# Mutations in a minibinder against FtsK

The target is the DNA translocase FtsK from Aeromonadaceae.

Target sequence: MFNALGGEEACDGRSVSKSLPETKRQGEEDALYQPAVEFVTESGRASVSAIQRHFRIGYNRAAWLTEAMESGGVISKPDSQGLRKVIAKGAA

Starting binder sequence: QSAAEAQARLDALFMKLFDKAEKAGVVPELERIDFHVNKAFREAERRGDRRGLRMAVDFARTLLEAPMTERALEEEVREELRAFRRHLRAAAQ

A model of the two together, with the target as the first chain:
Amino acid sequence: MFNALGGEEACDGRSVSKSLPETKRQGEEDALYQPAVEFVTESGRASVSAIQRHFRIGYNRAAWLTEAMESGGVISKPDSQGLRKVIAKGAA
Amino acid sequence: QSAAEAQARLDALFMKLFDKAEKAGVVPELERIDFHVNKAFREAERRGDRRGLRMAVDFARTLLEAPMTERALEEEVREELRAFRRHLRAAAQ
């Protein structure tokens, strides 16, 4: 975990698809993380598809955003049908 | 075709599907389908199962031709889950 945010230039090419790295870490470092938190808390929609459509992004990027928000306590784990609930607003 | 290219195709197909589903009022139904298809895609990717990746993309393509109704979407999901389970059993032999 010592590869903190100091590697921003490595993230400058985030249009590059990565299938191997941990999705939680990439989601928390994603520039869309805070906008995604705002979107789910304001809309009440926490599905990967809602994030994909709202931000016009691919599944993998939306998935790591949802996993990061889950880890941060913003949204629940998915149930057996893939539904997630919005648990908490950020610092409010 | 690589997994990344197949995922991009799957994403593009579902973007079109969600545009249709929103107009038809069946977004929740399509969200369940999207979840199952991407779950199957990820499992195929983990196994290096290129046929499984293709099956997921082909299913999404077939959905574009189906009526955007709750009943039609439920029927397509049921048939696809059966086909995918048969594929997984055959691949395990």
């Amino acid at each position: 975990m010592f590869n903190a945010l100091g590697g921003e230039e490595a993230c400058d090419g985030r249009s590059v698809s990565k299938s191997l790295p941990e999705t939680k870490r990439q989601g928390e470092e994603d520039a869309l993380y805070q906008p995604a938190v705002e979107f789910v808390t304001e809309s009440g929609r926490a599905s990967v598809s809602a994030i994909q459509r709202h931000f016009r992004i691919g599944y993998n990027r939306a998935a790591w955003l949802t996993e990061a928000m889950e880890s941060g306590g913003v949204i629940s784990k998915p149930d057996s049908q893939g539904l997630r609930k919005v648990i908490a607003k950020g610092a409010a | 075709q690589s997994a990344a290219e197949a995922q991009a195709r799957l994403d593009a197909l579902f973007m079109k599907l969600f545009d249709k589903a929103e107009k038809a009022g069946v977004v929740p139904e399509l969200e369940r389908i999207d979840f199952h298809v991407n779950k199957a895609f990820r499992e195929a990717e983990r196994r290096g199962d290129r046929r499984g990746l293709r099956m997921a993309v082909d299913f999404a393509r077939t959905l574009l031709e189906a009526p955007m109704t709750e009943r039609a979407l439920e029927e397509e999901v049921r048939e696809e889950l059966r086909a995918f389970r048969r594929h997984l059993r055959a691949a395990a032999q």

Every structure and every effect on binding described here is predicted by computation, not measured.

(1) F35T, in binder helix 2, sharply decreases predicted affinity. In the starting design, F35 rests against target loop residues Q81 and G82, whereas the threonine variant cannot be placed reliably on the target. A short, branched side chain probably cannot cover the loop as the ring does. The mutation is dropped.

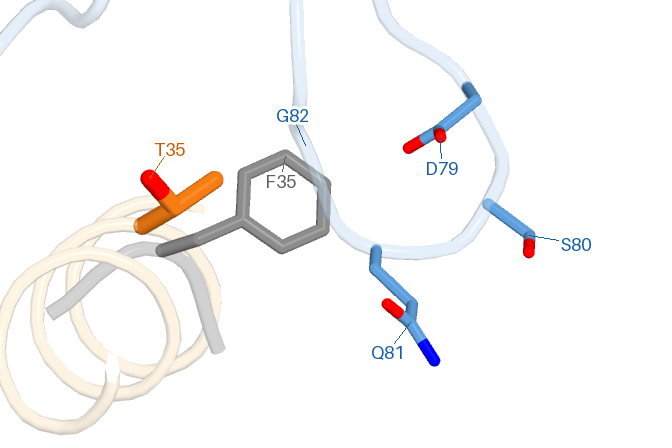
F35T is overlaid on the earlier pose near target Q81 and G82, with the old side chain gray, the new one orange and target residues blue. Here and below, any dashes link polar atoms that lie close in one sampled model; some don't hold up in repeat predictions, and the text doesn't count them.

(2) F35Q is expected to hurt binding severely. The model again settles on no dependable arrangement of the complex. Glutamine is longer than threonine, which suggests that reach alone cannot replace a flat, nonpolar face against target Q81 and G82. The starting design stands.

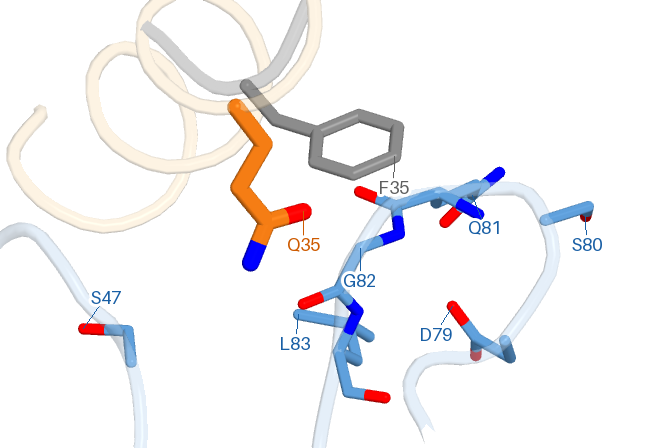
F35Q is overlaid on the earlier pose beside target S47 and D79 through L83.

(3) With E31A, in helix 2, predicted binding is greatly reduced. Binder E31 forms hydrogen bonds with target S47 and S49, and the alanine variant has no trustworthy pose. Alanine's side chain cannot accept bonds from serine hydroxyls, so the mutation plausibly removes a polar anchor. E31 is retained.

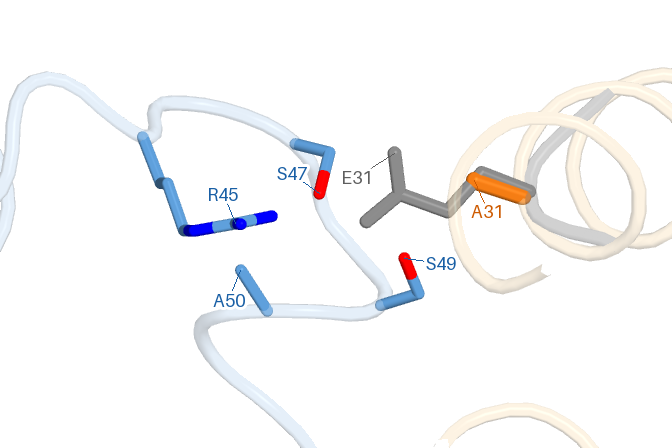
E31A is superimposed on the earlier pose with target R45, S47, S49 and A50.

(4) M15F, in helix 1, increases predicted affinity. Both methionine and phenylalanine lie against target Q52, R53 and R56, although the binder shifts position. The broad, rigid ring may fit better along these long side chains, and aromatic faces generally pair well with arginine. This becomes the best design so far.

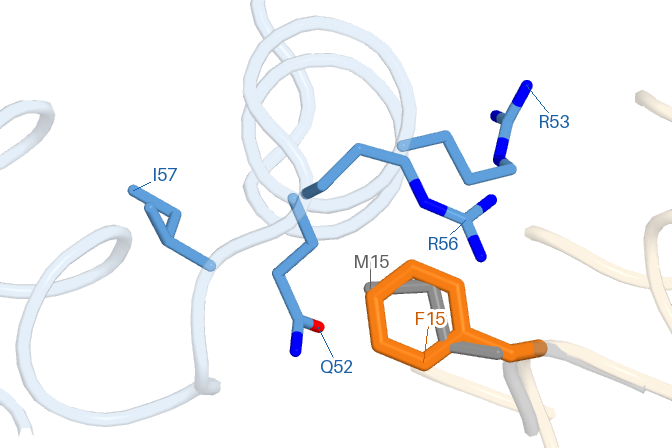
M15F is shown with target Q52, R53, R56 and I57.

(5) Adding Q7R/L81A gives a design that is superior by the score. In helix 1, binder R7 packs against target Y59, as Q7 did. Binder position 81, in helix 4, has no lasting contact with the target before or after. Arginine may interact favorably with the tyrosine ring, but this comparison cannot assign the gain to either mutation. Both are carried forward with M15F.

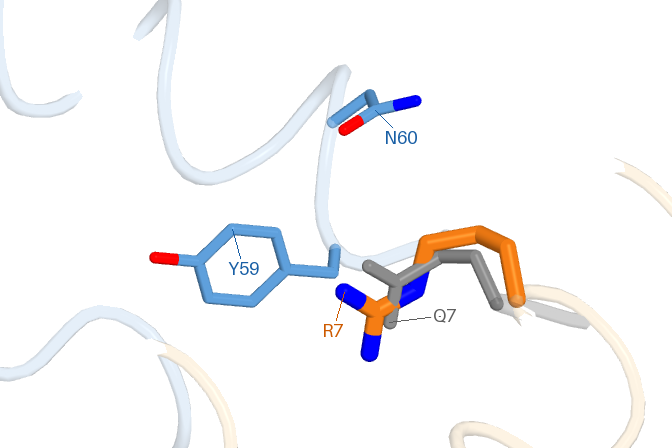
Q7R is shown beside target Y59 and N60.

(6) Predicted affinity decreases with E22Y, in helix 1. Binder E22 forms a salt bridge with target R53, while tyrosine finds no consistent partner. The binder also moves, and a second bridge to R53, from binder E31, disappears. Losing charge pairing around this arginine is a likely cause, and E22 stays.

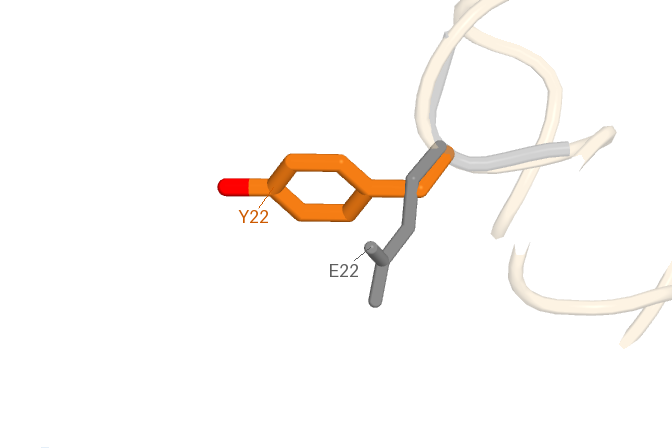
E22Y is shown with the old binder laid onto the new pose and no target residue near enough to draw.

(7) F15D leaves predicted binding essentially unchanged. The ring's packing against target Q52, R53 and R56 gives way to salt bridges with R53 and R56, plus a hydrogen bond from the binder backbone to R53. Binder D19 also gains a bridge to R53, while binder E31 loses its own and binder D11 loses contact with target G58. The new charge pairs appear to offset these losses. The best design so far keeps F15.

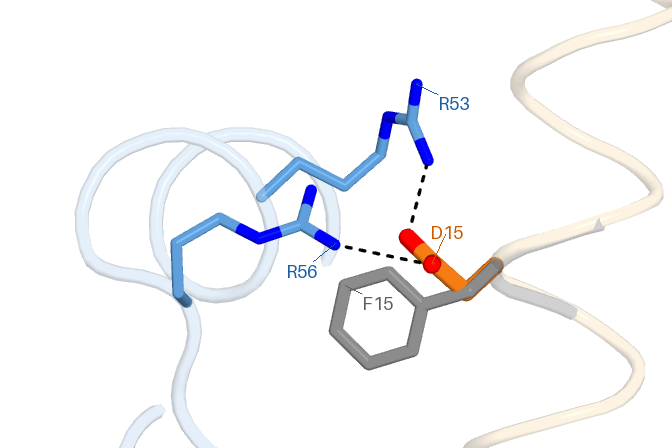
F15D appears with target R53 and R56, with the old binder aligned to the new pose.

(8) R32T, in helix 2, is expected neither to help nor to hurt. Threonine preserves the arginine's packing against target Q81 and adds a hydrogen bond to that residue's backbone. Neither length nor positive charge seems necessary here, and the extra bond brings no evident gain. The mutation is not adopted.

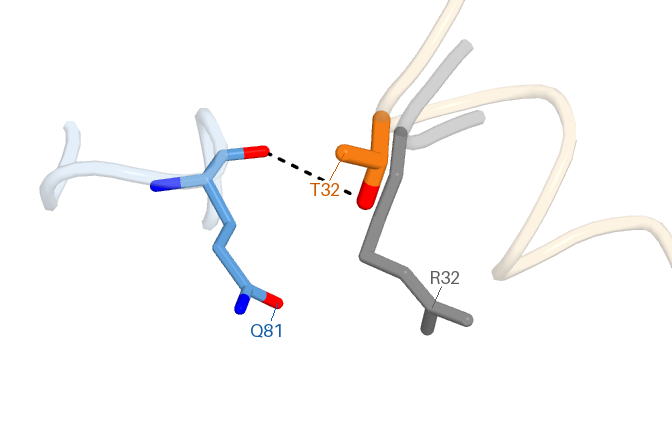
R32T is shown next to target Q81.

(9) The reversion F15M is inferior by the score. Methionine still touches target Q52 and R56 but lacks the ring's contact with R53. That loss may be only part of the reason, since methionine does reach R53 in the starting design and phenylalanine is favored there too. Methionine offers neither an aromatic face nor a negative charge, either of which may suit the arginines better. F15 remains.

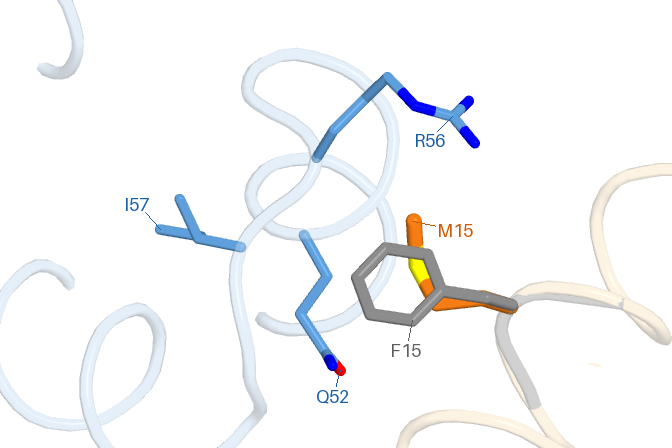
F15M appears with target Q52, R56 and I57, with the old binder aligned to the new pose.

(10) For E22K/F35K, predicted affinity decreases steeply. No reliable pose emerges, so the lysines' contacts are unknown. One replaces the acidic partner of target R53 with a like charge, and the other removes the ring that now covers target P78, Q81 and G82. Either could be damaging, but their effects cannot be separated. Both are discarded.

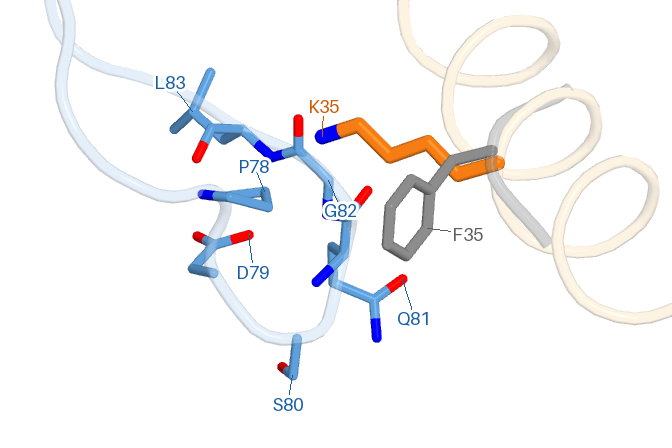
F35K is overlaid on the earlier pose beside target P78 through L83.

(11) With R42E, in helix 2, predicted binding is about the same. Glutamate keeps both the hydrogen bond and the packing that binder R42 makes with target Y59. The salt bridge to target E67 is lost, while binder D11 gains a hydrogen bond to target Q52. The bridge therefore seems dispensable, or its loss is compensated. R42 is kept.

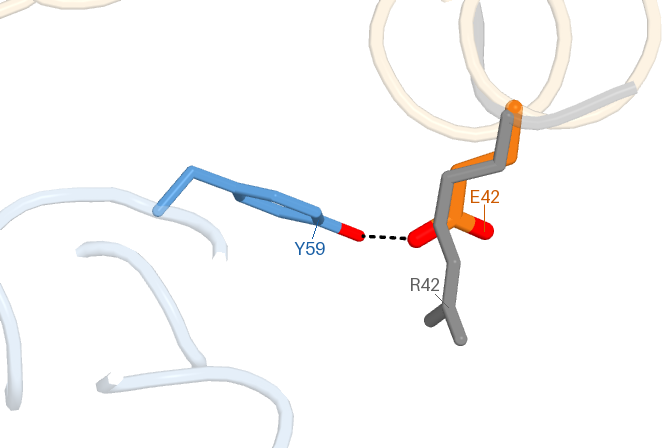
R42E appears with target Y59, with the old binder superimposed on the new pose.

(12) R7M is expected to hurt binding greatly. Methionine still lies against target Y59, and binder D11 gains a hydrogen bond to target Q52, so the contacts alone do not explain the drop. One possibility is that arginine's flat, charged tip gives an attraction to the tyrosine ring that neither methionine nor the original glutamine matches. The best design so far retains R7.

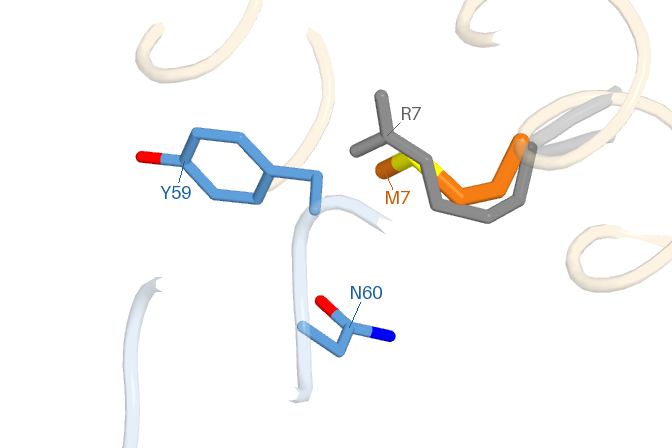
R7M appears with target Y59 and N60, with the old binder laid onto the new pose.

(13) Predicted binding is improved by A56L, in helix 3. Neither alanine nor leucine makes a persistent contact with the target, so no direct interaction accounts for the gain. The larger nonpolar side chain might fill space between the binder's helices and steady the binding face. The mutation joins M15F/Q7R/L81A in the best design so far.

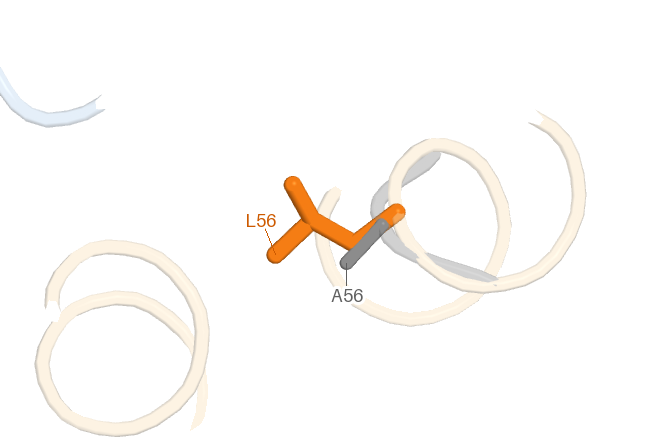
A56L is shown with the old binder aligned to the new pose and no target residue within drawing range.

(14) F35N is far inferior by the score. Of the ring's target partners, P78, Q81 and G82, asparagine reaches only G82. The binder changes position, and its R32 loses contact with target Q81. As with threonine and glutamine, a smaller polar side chain seems unable to hold this loop. F35 is retained.

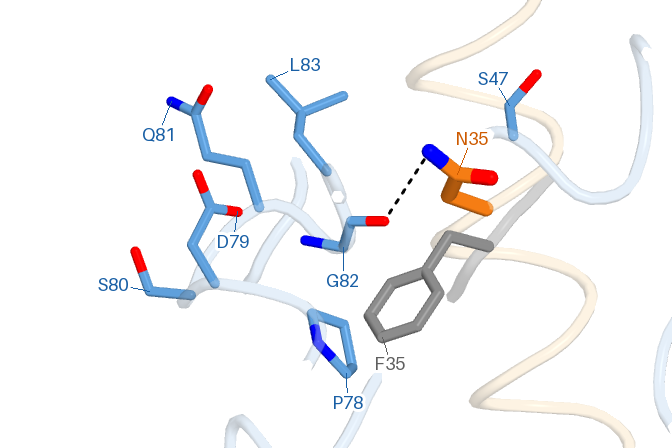
F35N is shown with target S47 and P78 through L83.

(15) F35Y/E43R leaves predicted affinity roughly level. Tyrosine maintains the packing against target P78, Q81 and G82, consistent with a need for an aromatic ring. Further along helix 2, binder E43 has no stable target contact, and arginine only grazes target G7. Both mutations appear tolerated, though opposing effects could cancel. Neither is carried forward.

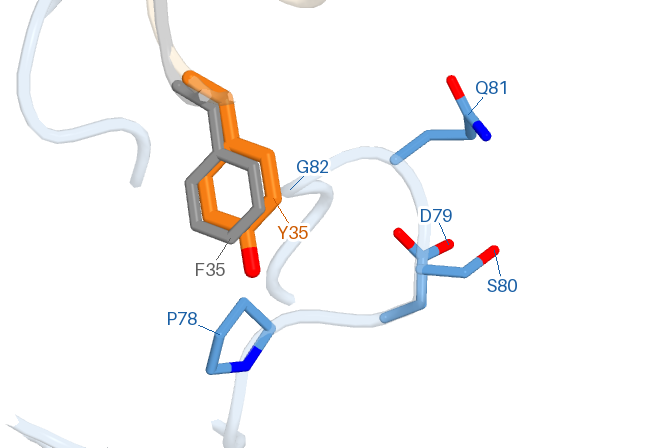
F35Y is shown beside target P78 through G82.

(16) E74R, in helix 4, makes no appreciable difference to predicted binding. Neither side chain holds a contact with the target, which probably explains why the charge can be reversed. The binder keeps E74.

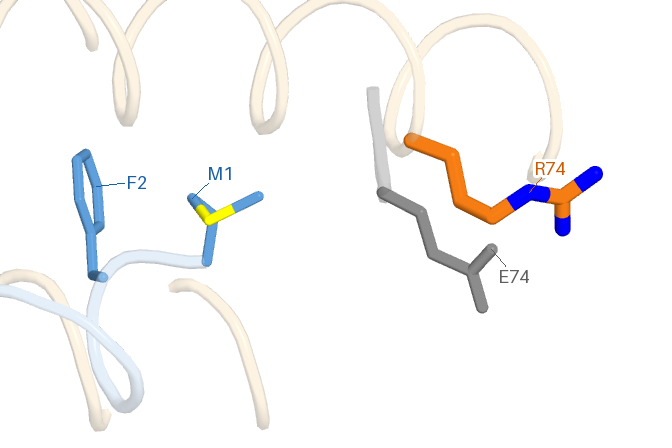
E74R is shown with target M1 and F2.

The best design overall comes from design 13 and carries Q7R/M15F/A56L/L81A. It is far superior to the starting binder by the score, and its interface is predicted with confidence.

Final binder sequence: QSAAEARARLDALFFKLFDKAEKAGVVPELERIDFHVNKAFREAERRGDRRGLRMLVDFARTLLEAPMTERALEEEVREEARAFRRHLRAAAQ

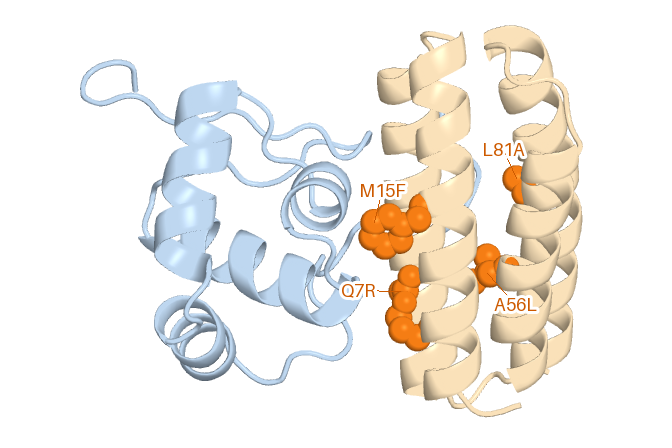
The final complex is shown with the target pale blue, the binder pale orange and the side chains that differ from the start as orange spheres.

The predictions favor a binder that meets FtsK through helices 1 and 2, with an aromatic ring at position 35 against target P78, Q81 and G82, and arginine at position 7 against target Y59. They also favor glutamate at binder position 31, which bonds to target S47 and S49 and pairs with R45 and R53, and at position 22, which also pairs with R53. At binder position 15, beside target R53 and R56, phenylalanine is preferred to methionine, and aspartate does about as well as phenylalanine. Binder D11, F18, H36 and N38 also contact the target, but no alternatives are tested.

Away from the interface, leucine is favored over alanine at binder position 56, while the separate contribution of A81 is unknown. Binder positions 32, 42, 43 and 74 appear to tolerate the mutations tried. The changes to avoid, according to the predictions, are a nonaromatic polar residue at 35, the loss of glutamate at 22 or 31, and methionine at 7 or 15.